The target was a DnaJ-related protein N-terminal domain-containing protein from Oceanospirillaceae.

Target sequence: MINPLLPEVLRYLRAHADESMTEYDLMQGLQRRHLFDDIDGNGLLALFRKHFLIMNALYDLQEVLWEEEHRVLDISPLHIELHADRTAGGDAGPDWYPELSEYYLDWRWFETTTEADVQDLMAGFWQRLKNTSTH

Starting binder sequence: GKLSKKEEKEVEKEAEKIVDELDEEVEKNGGEFSDKALDILDELAKLLTEKKYIPTDPKLFGMVSLYSLMVNKVR

Predicted starting complex, target first:
């Protein structure tokens, strides 16, 4: 599957190189370009789908920018930043979080996640963290 | 760059306290997110950002993202 956001996300990142932005900032930029017109509604599933498309594009571009340009793209919910300078080091590259890239690059999650799944995700957050703290 | 394992555990410990506070606030409000609950979530997001901590569990990463987007009222 080809992510329709890729050209505009890349353009936006380059226009804002060396500037930190949030996922919200990027989502607003894409919304203004009508890139989410095919995602209906204002519910939790719609928000998840926008989130997934953005992260899918970011992790795809992170790999490409490193392999082809040796540039680092930082990805987190509140900190997205393309570093304009080439990185001379980097043994394994910028993929320090393989579980994240594996998840977001797998289109099956976009295709199969339901409204109930997203609701369970939100509800399960507290239980997950509470269980890790029972040590 | 990446945090050391010690730094990761310290951030996780601080995050657990904030999550406990958030859980208590949500439970008091019958499972709904009050303005205070959203402020506590914002505190968590700021902690993770200031410490450059990235949740490596995709479900946790997605949760932080969705709550952050909800606070900003994305349509």
């Amino acid at each position: 599957m080809i992510n329709p956001l890729l050209p505009e996300v890349l353009r936006y990142l380059r226009a804002h190189a060396d500037e930190s932005m949030t996922e919200y900032d990027l989502m607003q930029g894409l919304q203004r370009r009508h890139l989410f017109d095919d995602i209906d509604g204002n519910g939790l599933l719609a928000l998840f789908r926008k989130h997934f498309l953005i992260m899918n594009a970011l992790y795809d571009l992170q790999e490409v920018l490193w392999e082809e340009e040796h540039r680092v793209l930082d990805i987190s919910p509140l900190h997205i930043e393309l570093h304009a300078d080439r990185t001379a080091g980097g043994d394994a590259g910028p993929d320090w979080y393989p579980e994240l890239s594996e998840y977001y690059l797998d289109w099956r999650w976009f295709e199969t996640t339901t409204e109930a799944d997203v609701q369970d995700l939100m509800a399960g957050f507290w239980q997950r963290l509470k269980n890790t703290s029972t040590h | 760059g990446k945090l050391s394992k010690k730094e990761e555990k310290e951030v996780e410990k601080e995050a657990e306290k904030i999550v406990d506070e958030l859980d208590e606030e949500v439970e008091k409000n019958g499972g709904e997110f009050s303005d205070k609950a959203l402020d506590i979530l914002d505190e968590l997001a700021k902690l993770l950002t200031e410490k450059k901590y990235i949740p490596t569990d995709p479900k946790l990463f997605g949760m932080v993202s969705l709550y952050s987007l909800m606070v900003n009222k994305v349509r």

All structures and binding outcomes here are computational predictions, and none has been measured.

## Mutant 1: T56R

T56R, in a binder loop, was predicted to stabilize the complex and was carried forward. Threonine and arginine both rested against target Y97. Elsewhere, binder I54 gained target S76, while binder A45 and V64 lost target L78 and P77, respectively. A positive charge near the target's acidic E99 may have helped, although no salt bridge appeared in this model.

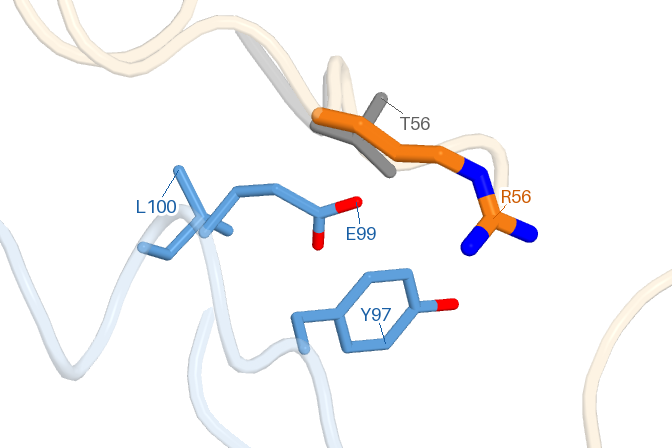
T56R beside target Y97, E99 and L100, with the old side chain in gray, the new one in orange and target residues in blue. Here and below, any dashes link polar atoms that lie close in one sampled model; a bond that most other predictions lack is treated as absent in the text.

## Mutant 2: M63V

M63V, in binder helix 3, left the expected affinity about the same and was not kept. The shorter, branched valine reached the same hydrophobic target residues as methionine: L121, M122 and F125.

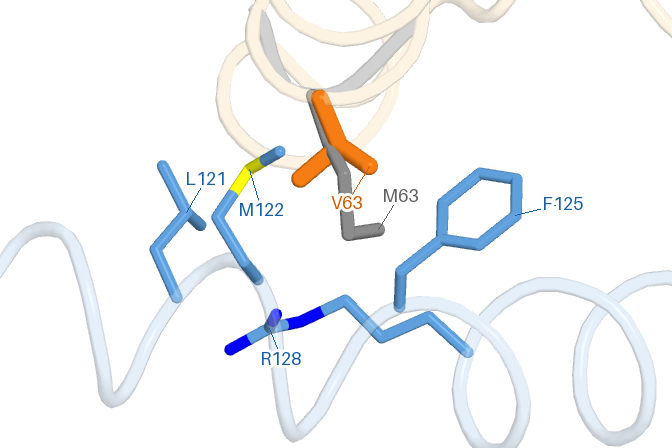
M63V with target L121, M122, F125 and R128.

## Mutant 3: I54V/N72V

I54V/N72V was predicted to make little difference to the complex, so the parent sequence stayed. In the binder loop, valine at 54 held on to target Y97 but no longer reached S76. In helix 3, valine at 72 lay against target Y24 as asparagine had, suggesting that this contact did not need an amide.

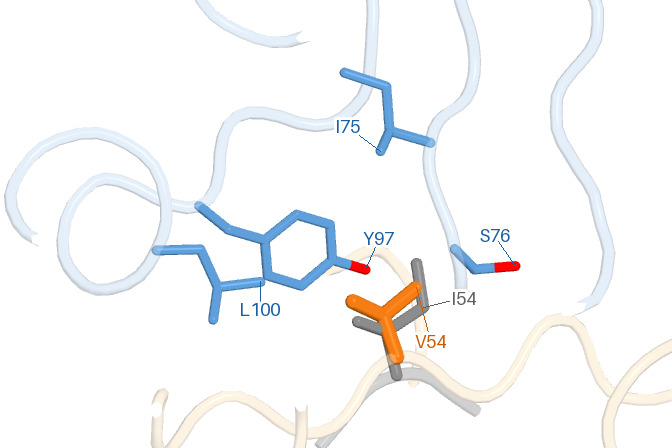
I54V with target I75, S76, Y97 and L100.

## Mutant 4: M63W

M63W was expected to leave affinity essentially unchanged and was set aside. Tryptophan met target L121, M122 and F125, just as methionine and valine had. This patch seemed to accept hydrophobic side chains of very different sizes without rewarding bulk.

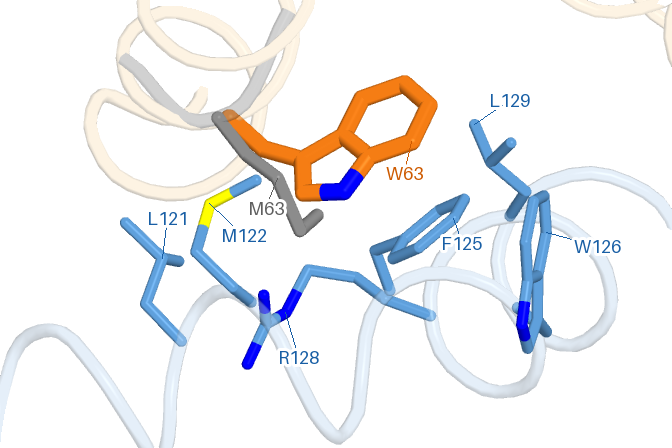
M63W among target L121, M122, F125, W126, R128 and L129.

## Mutant 5: L66A

L66A was predicted to destabilize the complex and was rejected. From binder helix 3, leucine had reached target L47, F48, H51 and M122, whereas alanine retained only M122. A lone methyl group probably left this largely hydrophobic pocket underfilled, and a new hydrogen bond from binder S65 to target H51 apparently could not compensate.

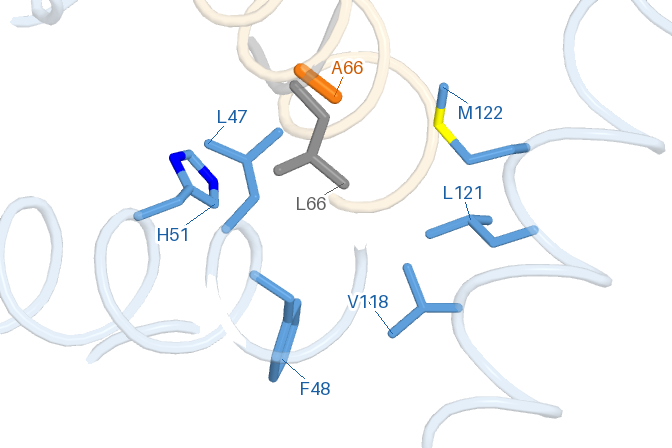
L66A with target L47, F48, H51, V118, L121 and M122.

## Mutant 6: D23N

Predicted affinity held steady with D23N, in binder helix 1, and the mutation was not adopted. Aspartate had formed a salt bridge with target K130, while the neutral asparagine had no lasting target contact. That ion pair therefore seemed to contribute little, as is common when charges are well solvated by water.

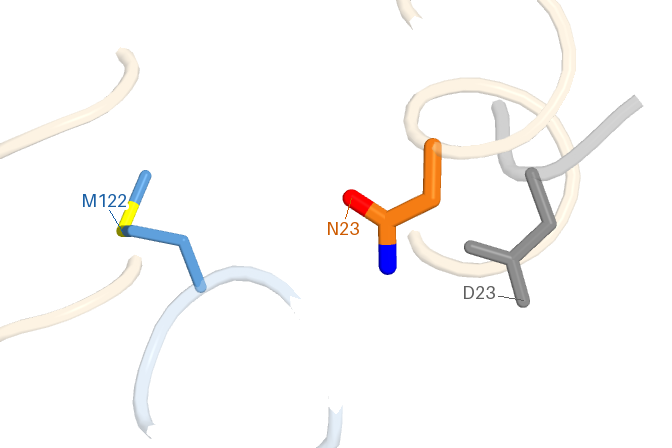
D23N with target M122, the old binder superimposed on the new pose.

## Mutant 7: E16L/K73V

E16L/K73V was expected neither to enhance nor to reduce affinity, and the parent sequence was retained. Both original residues had only grazed the target. Leucine in helix 1 now met target W126, and valine in helix 3 met target N42. However, binder V19, L22 and D23 lost interactions with target L129, W126 and K130, respectively, so gains and losses may have cancelled.

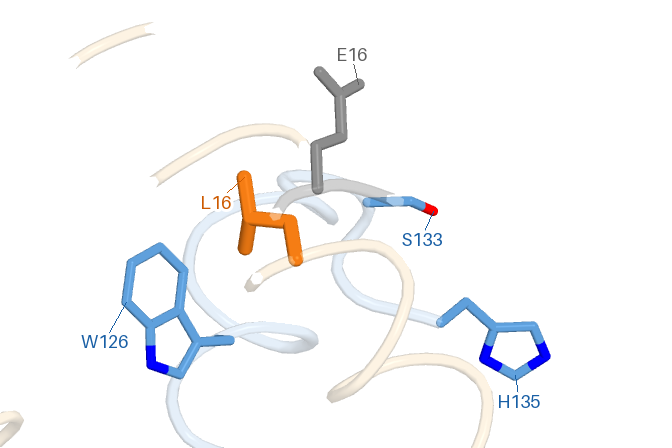
E16L near target W126, S133 and H135.

## Mutant 8: M63R

M63R was expected to enhance affinity, and it joined T56R in the parent sequence. Arginine gave up target M122 but stayed against L121 and F125, adding a hydrogen bond to the L121 backbone. Its long aliphatic stem and polar tip plausibly offered a combination that methionine, valine and tryptophan had not.

The benefit could also have been indirect. Binder R56 formed a salt bridge with target E99 and binder L48 reached target L78, even as helix 1 lost contacts.

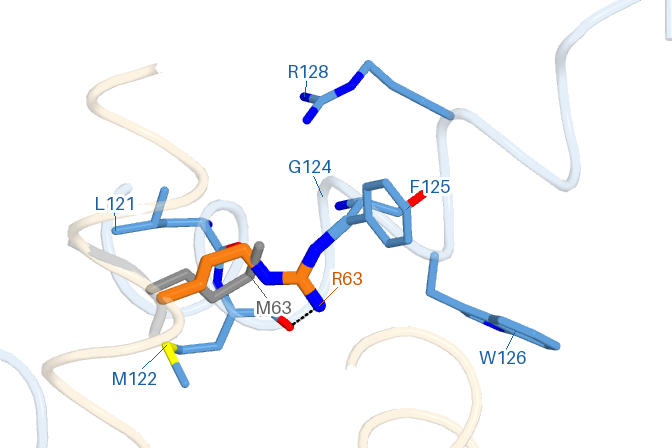
M63R with target L121, M122, G124, F125, W126 and R128.

## Mutant 9: P55A

P55A was predicted to destabilize the complex severely and was discarded. Either residue at this binder loop position only brushed target L100, so direct contact did not explain the drop. Proline restricts the backbone and may have held the loop in a useful shape. Consistent with that, binder I54 lost target S76 and binder L48 lost target L78.

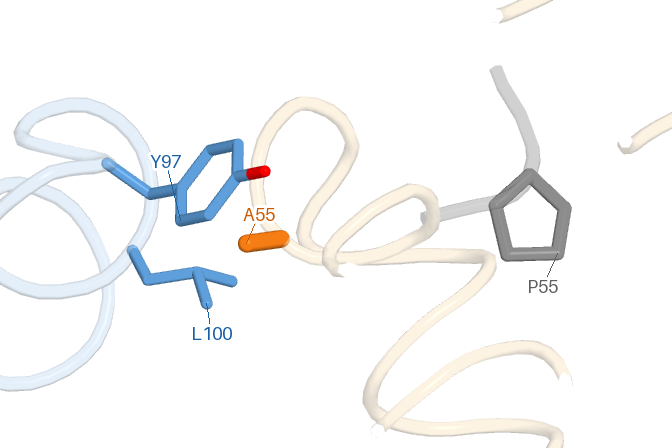
P55A near target Y97 and L100, the old binder superimposed on the new pose.

## Mutant 10: L3F/A45L

L3F/A45L was expected to reduce affinity, and neither mutation was kept. Binder position 3, in a loop, made no consistent target contact before or after. In helix 2, leucine at 45 engaged target L78, which alanine had scarcely reached, but binder L48 lost that same partner. The two binder leucines may have competed for space, though the effect could not be assigned to either mutation alone.

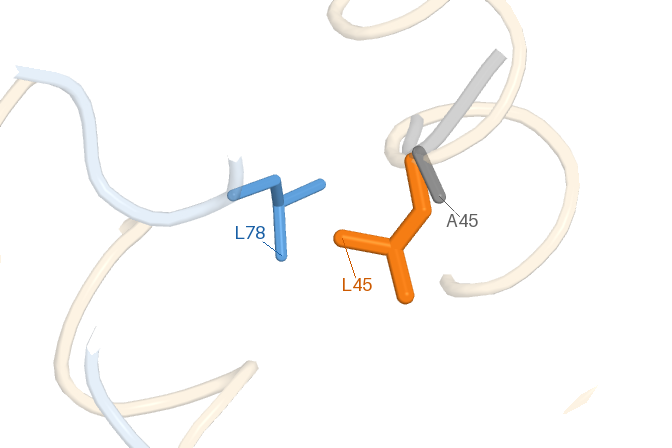
A45L beside target L78.

## Mutant 11: E16F/R63L

The complex was predicted to be less stable with E16F/R63L, so the parent sequence stood. Phenylalanine at 16 found a new contact with target L129. Leucine at 63 covered target L121, M122 and F125, but its side chain could not hydrogen bond to the L121 backbone, and the salt bridge from binder R56 to target E99 also disappeared. The extra hydrophobic contact apparently did not repay these losses.

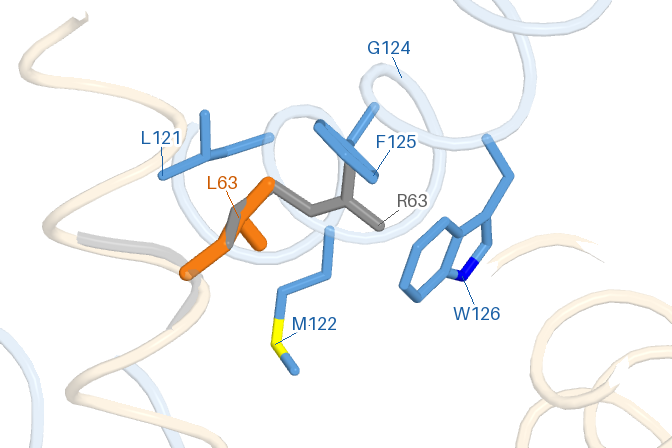
R63L with target L121, M122, G124, F125 and W126.

## Mutant 12: I54L

I54L was expected to reduce affinity and was dropped. Leucine preserved the loop's contacts with target S76 and Y97 and added L100. Yet binder R56 lost its salt bridge to target E99, and binder R63 its hydrogen bond to target L121. Moving the side chain's branch point may have shifted how the binder sat against the target.

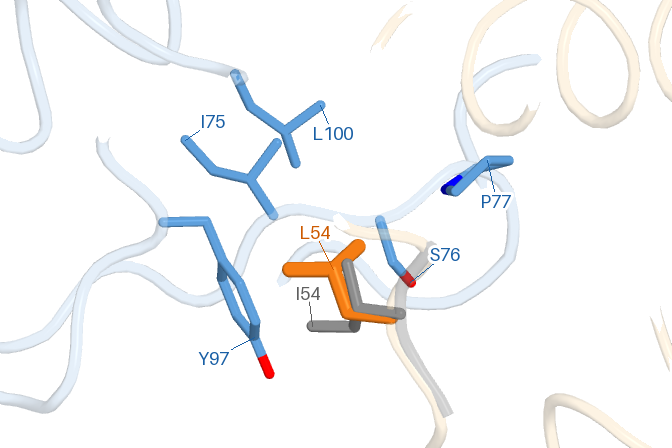
I54L with target I75, S76, P77, Y97 and L100.

## Mutant 13: S65K/L69Y

S65K/L69Y, both in helix 3, was predicted to destabilize the complex greatly and was rejected. Lysine kept serine's contacts with target H51 and P77, adding a salt bridge to target E23 and hydrogen bonds to the target backbone at S76 and P77. Tyrosine kept leucine's contacts with target Y24, M27 and L47 but lost E23.

These contacts did not account for so large a loss. Crowding or the cost of burying polar groups could have been responsible, but neither mutation was tested separately.

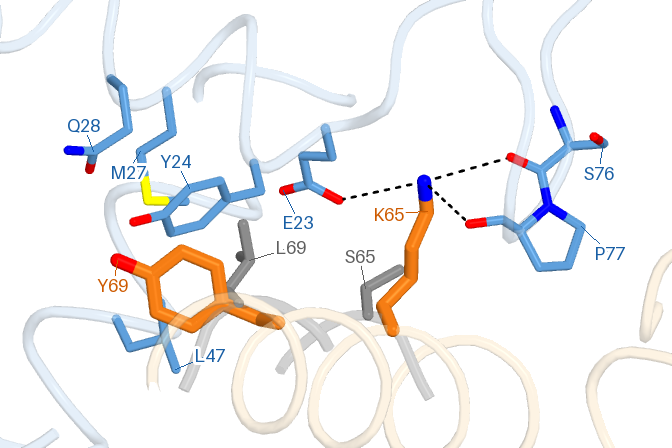
S65K/L69Y with target E23, Y24, M27, Q28, L47, S76 and P77.

## Mutant 14: E16L/R63F

E16L/R63F was expected to reduce affinity and was not carried forward. Binder position 16 had no persistent target contact with either side chain. Phenylalanine at 63 touched only target M122, giving up arginine's contacts with L121 and F125 and its backbone hydrogen bond. Binder L48 and T49 also lost target L78. Replacing arginine was the likelier cause, although this pair did not isolate it.

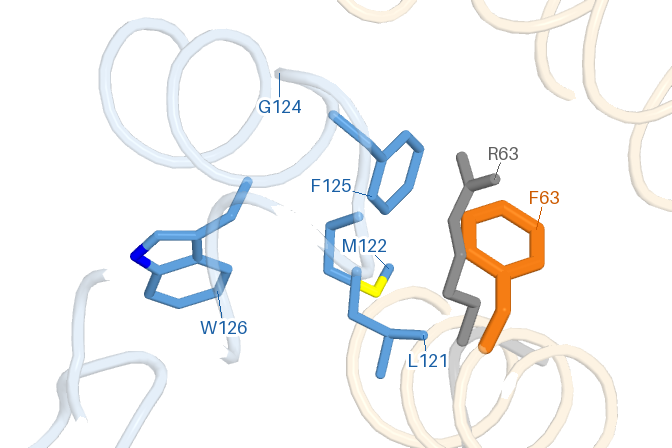
R63F with target L121, M122, G124, F125 and W126.

## Mutant 15: K73E

K73E, in helix 3, was expected to enhance affinity substantially and entered the parent sequence. Lysine had skimmed target Y24 and N42, and glutamate only skimmed Y24, so the contacts offered no clear explanation. Since valine here had brought no gain alongside E16L, the negative charge itself may have mattered.

Binder L48 and T49 lost target L78, and binder R63 lost its hydrogen bond to target L121, suggesting that none of these interactions was essential.

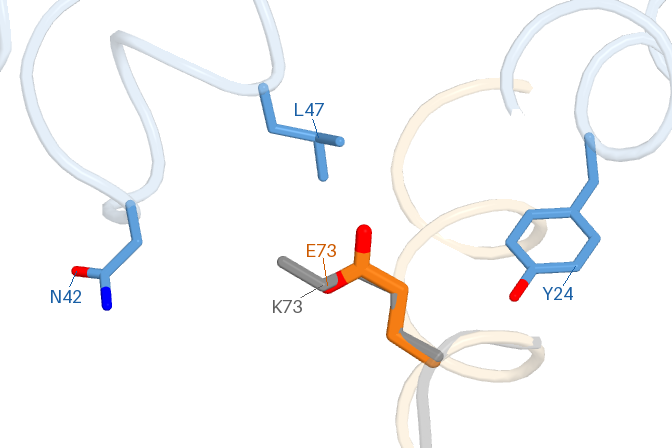
K73E near target Y24, N42 and L47.

## Mutant 16: T49K

T49K had no appreciable effect on the predicted stability of the complex and was left out. In this background, neither threonine nor lysine at this helix 2 position made sustained contact with the target.

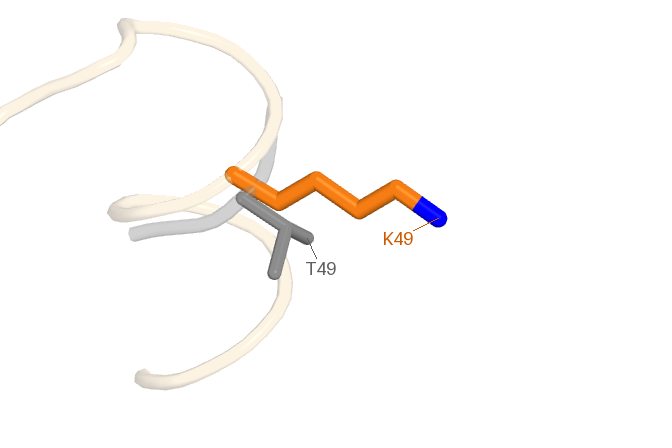
T49K, with no target residue close enough to be shown.

## Mutant 17: L41Y/G62I

L41Y/G62I was predicted to stabilize the complex, and both mutations were kept. In helix 2, tyrosine at 41 just reached target L78, where leucine had made no steady contact. In helix 3, glycine at 62 had hardly touched the target, whereas isoleucine nestled against target F48, Y103 and L121.

Filling that hydrophobic space was a plausible source of the gain, although the mutations were only tested together. Binder E73 also gained a hydrogen bond to target Y24, while binder S65 lost one to target E23.

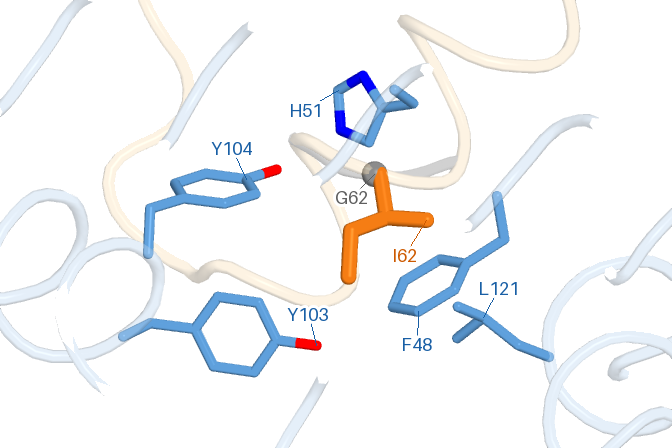
G62I among target F48, H51, Y103, Y104 and L121.

## Mutant 18: M70L

With M70L, in helix 3, the expected affinity was about the same, so methionine stayed. Leucine kept target L47 and traded target L44 for F125, apparently an even exchange of hydrophobic contacts.

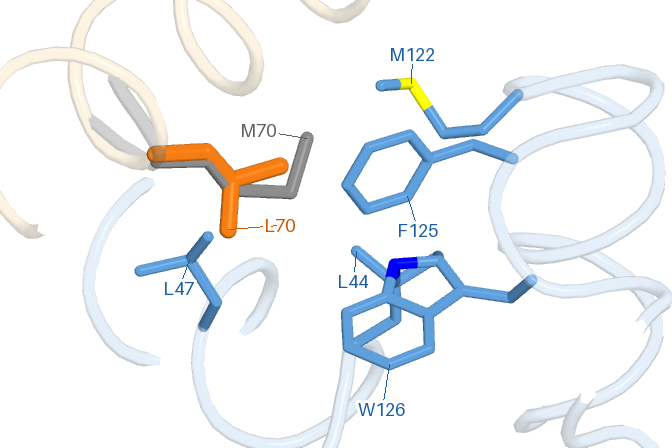
M70L with target L44, L47, M122, F125 and W126.

## What the predictions favored

The best design was mutant 17, which carried L41Y/T56R/G62I/M63R/K73E and was predicted to form a far more stable complex than the starting binder.

Final binder sequence: GKLSKKEEKEVEKEAEKIVDELDEEVEKNGGEFSDKALDIYDELAKLLTEKKYIPRDPKLFIRVSLYSLMVNEVR

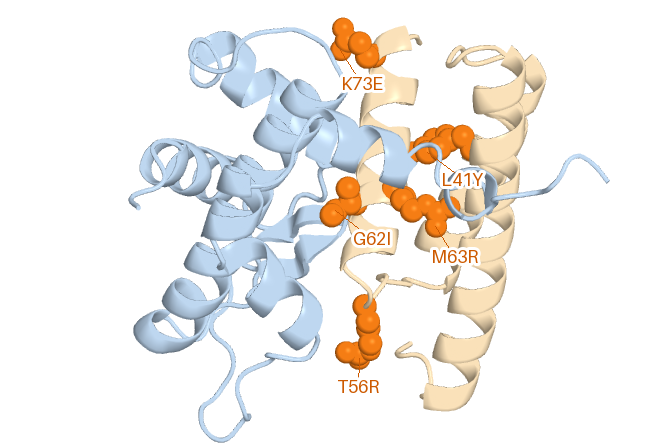
The whole final complex, with the target in pale blue, the binder in pale orange and side chains that differ from the start as orange spheres.

The predictions favored a largely hydrophobic face on binder helix 3. Binder F61, never varied, sat among target H51, M55, S76, P77, L100 and Y104. Aliphatic side chains at binder 62, 66 and 69 covered the surface around target L47 and F48, with the clearest evidence for leucine at 66 and with a small serine beside them at 65. In the preceding binder loop, isoleucine at 54 and proline at 55 were worth preserving.

Around that core, the models preferred arginine at binder 56, near target E99, arginine at 63, against target L121, and glutamate at 73, beside target Y24. They disfavored alanine at binder 55 or 66, leucine at 54, the bulkier pairs S65K/L69Y and L3F/A45L, and both pairs that made position 63 hydrophobic again. Mutants that added hydrophobic residues to helix 1 brought no predicted gain.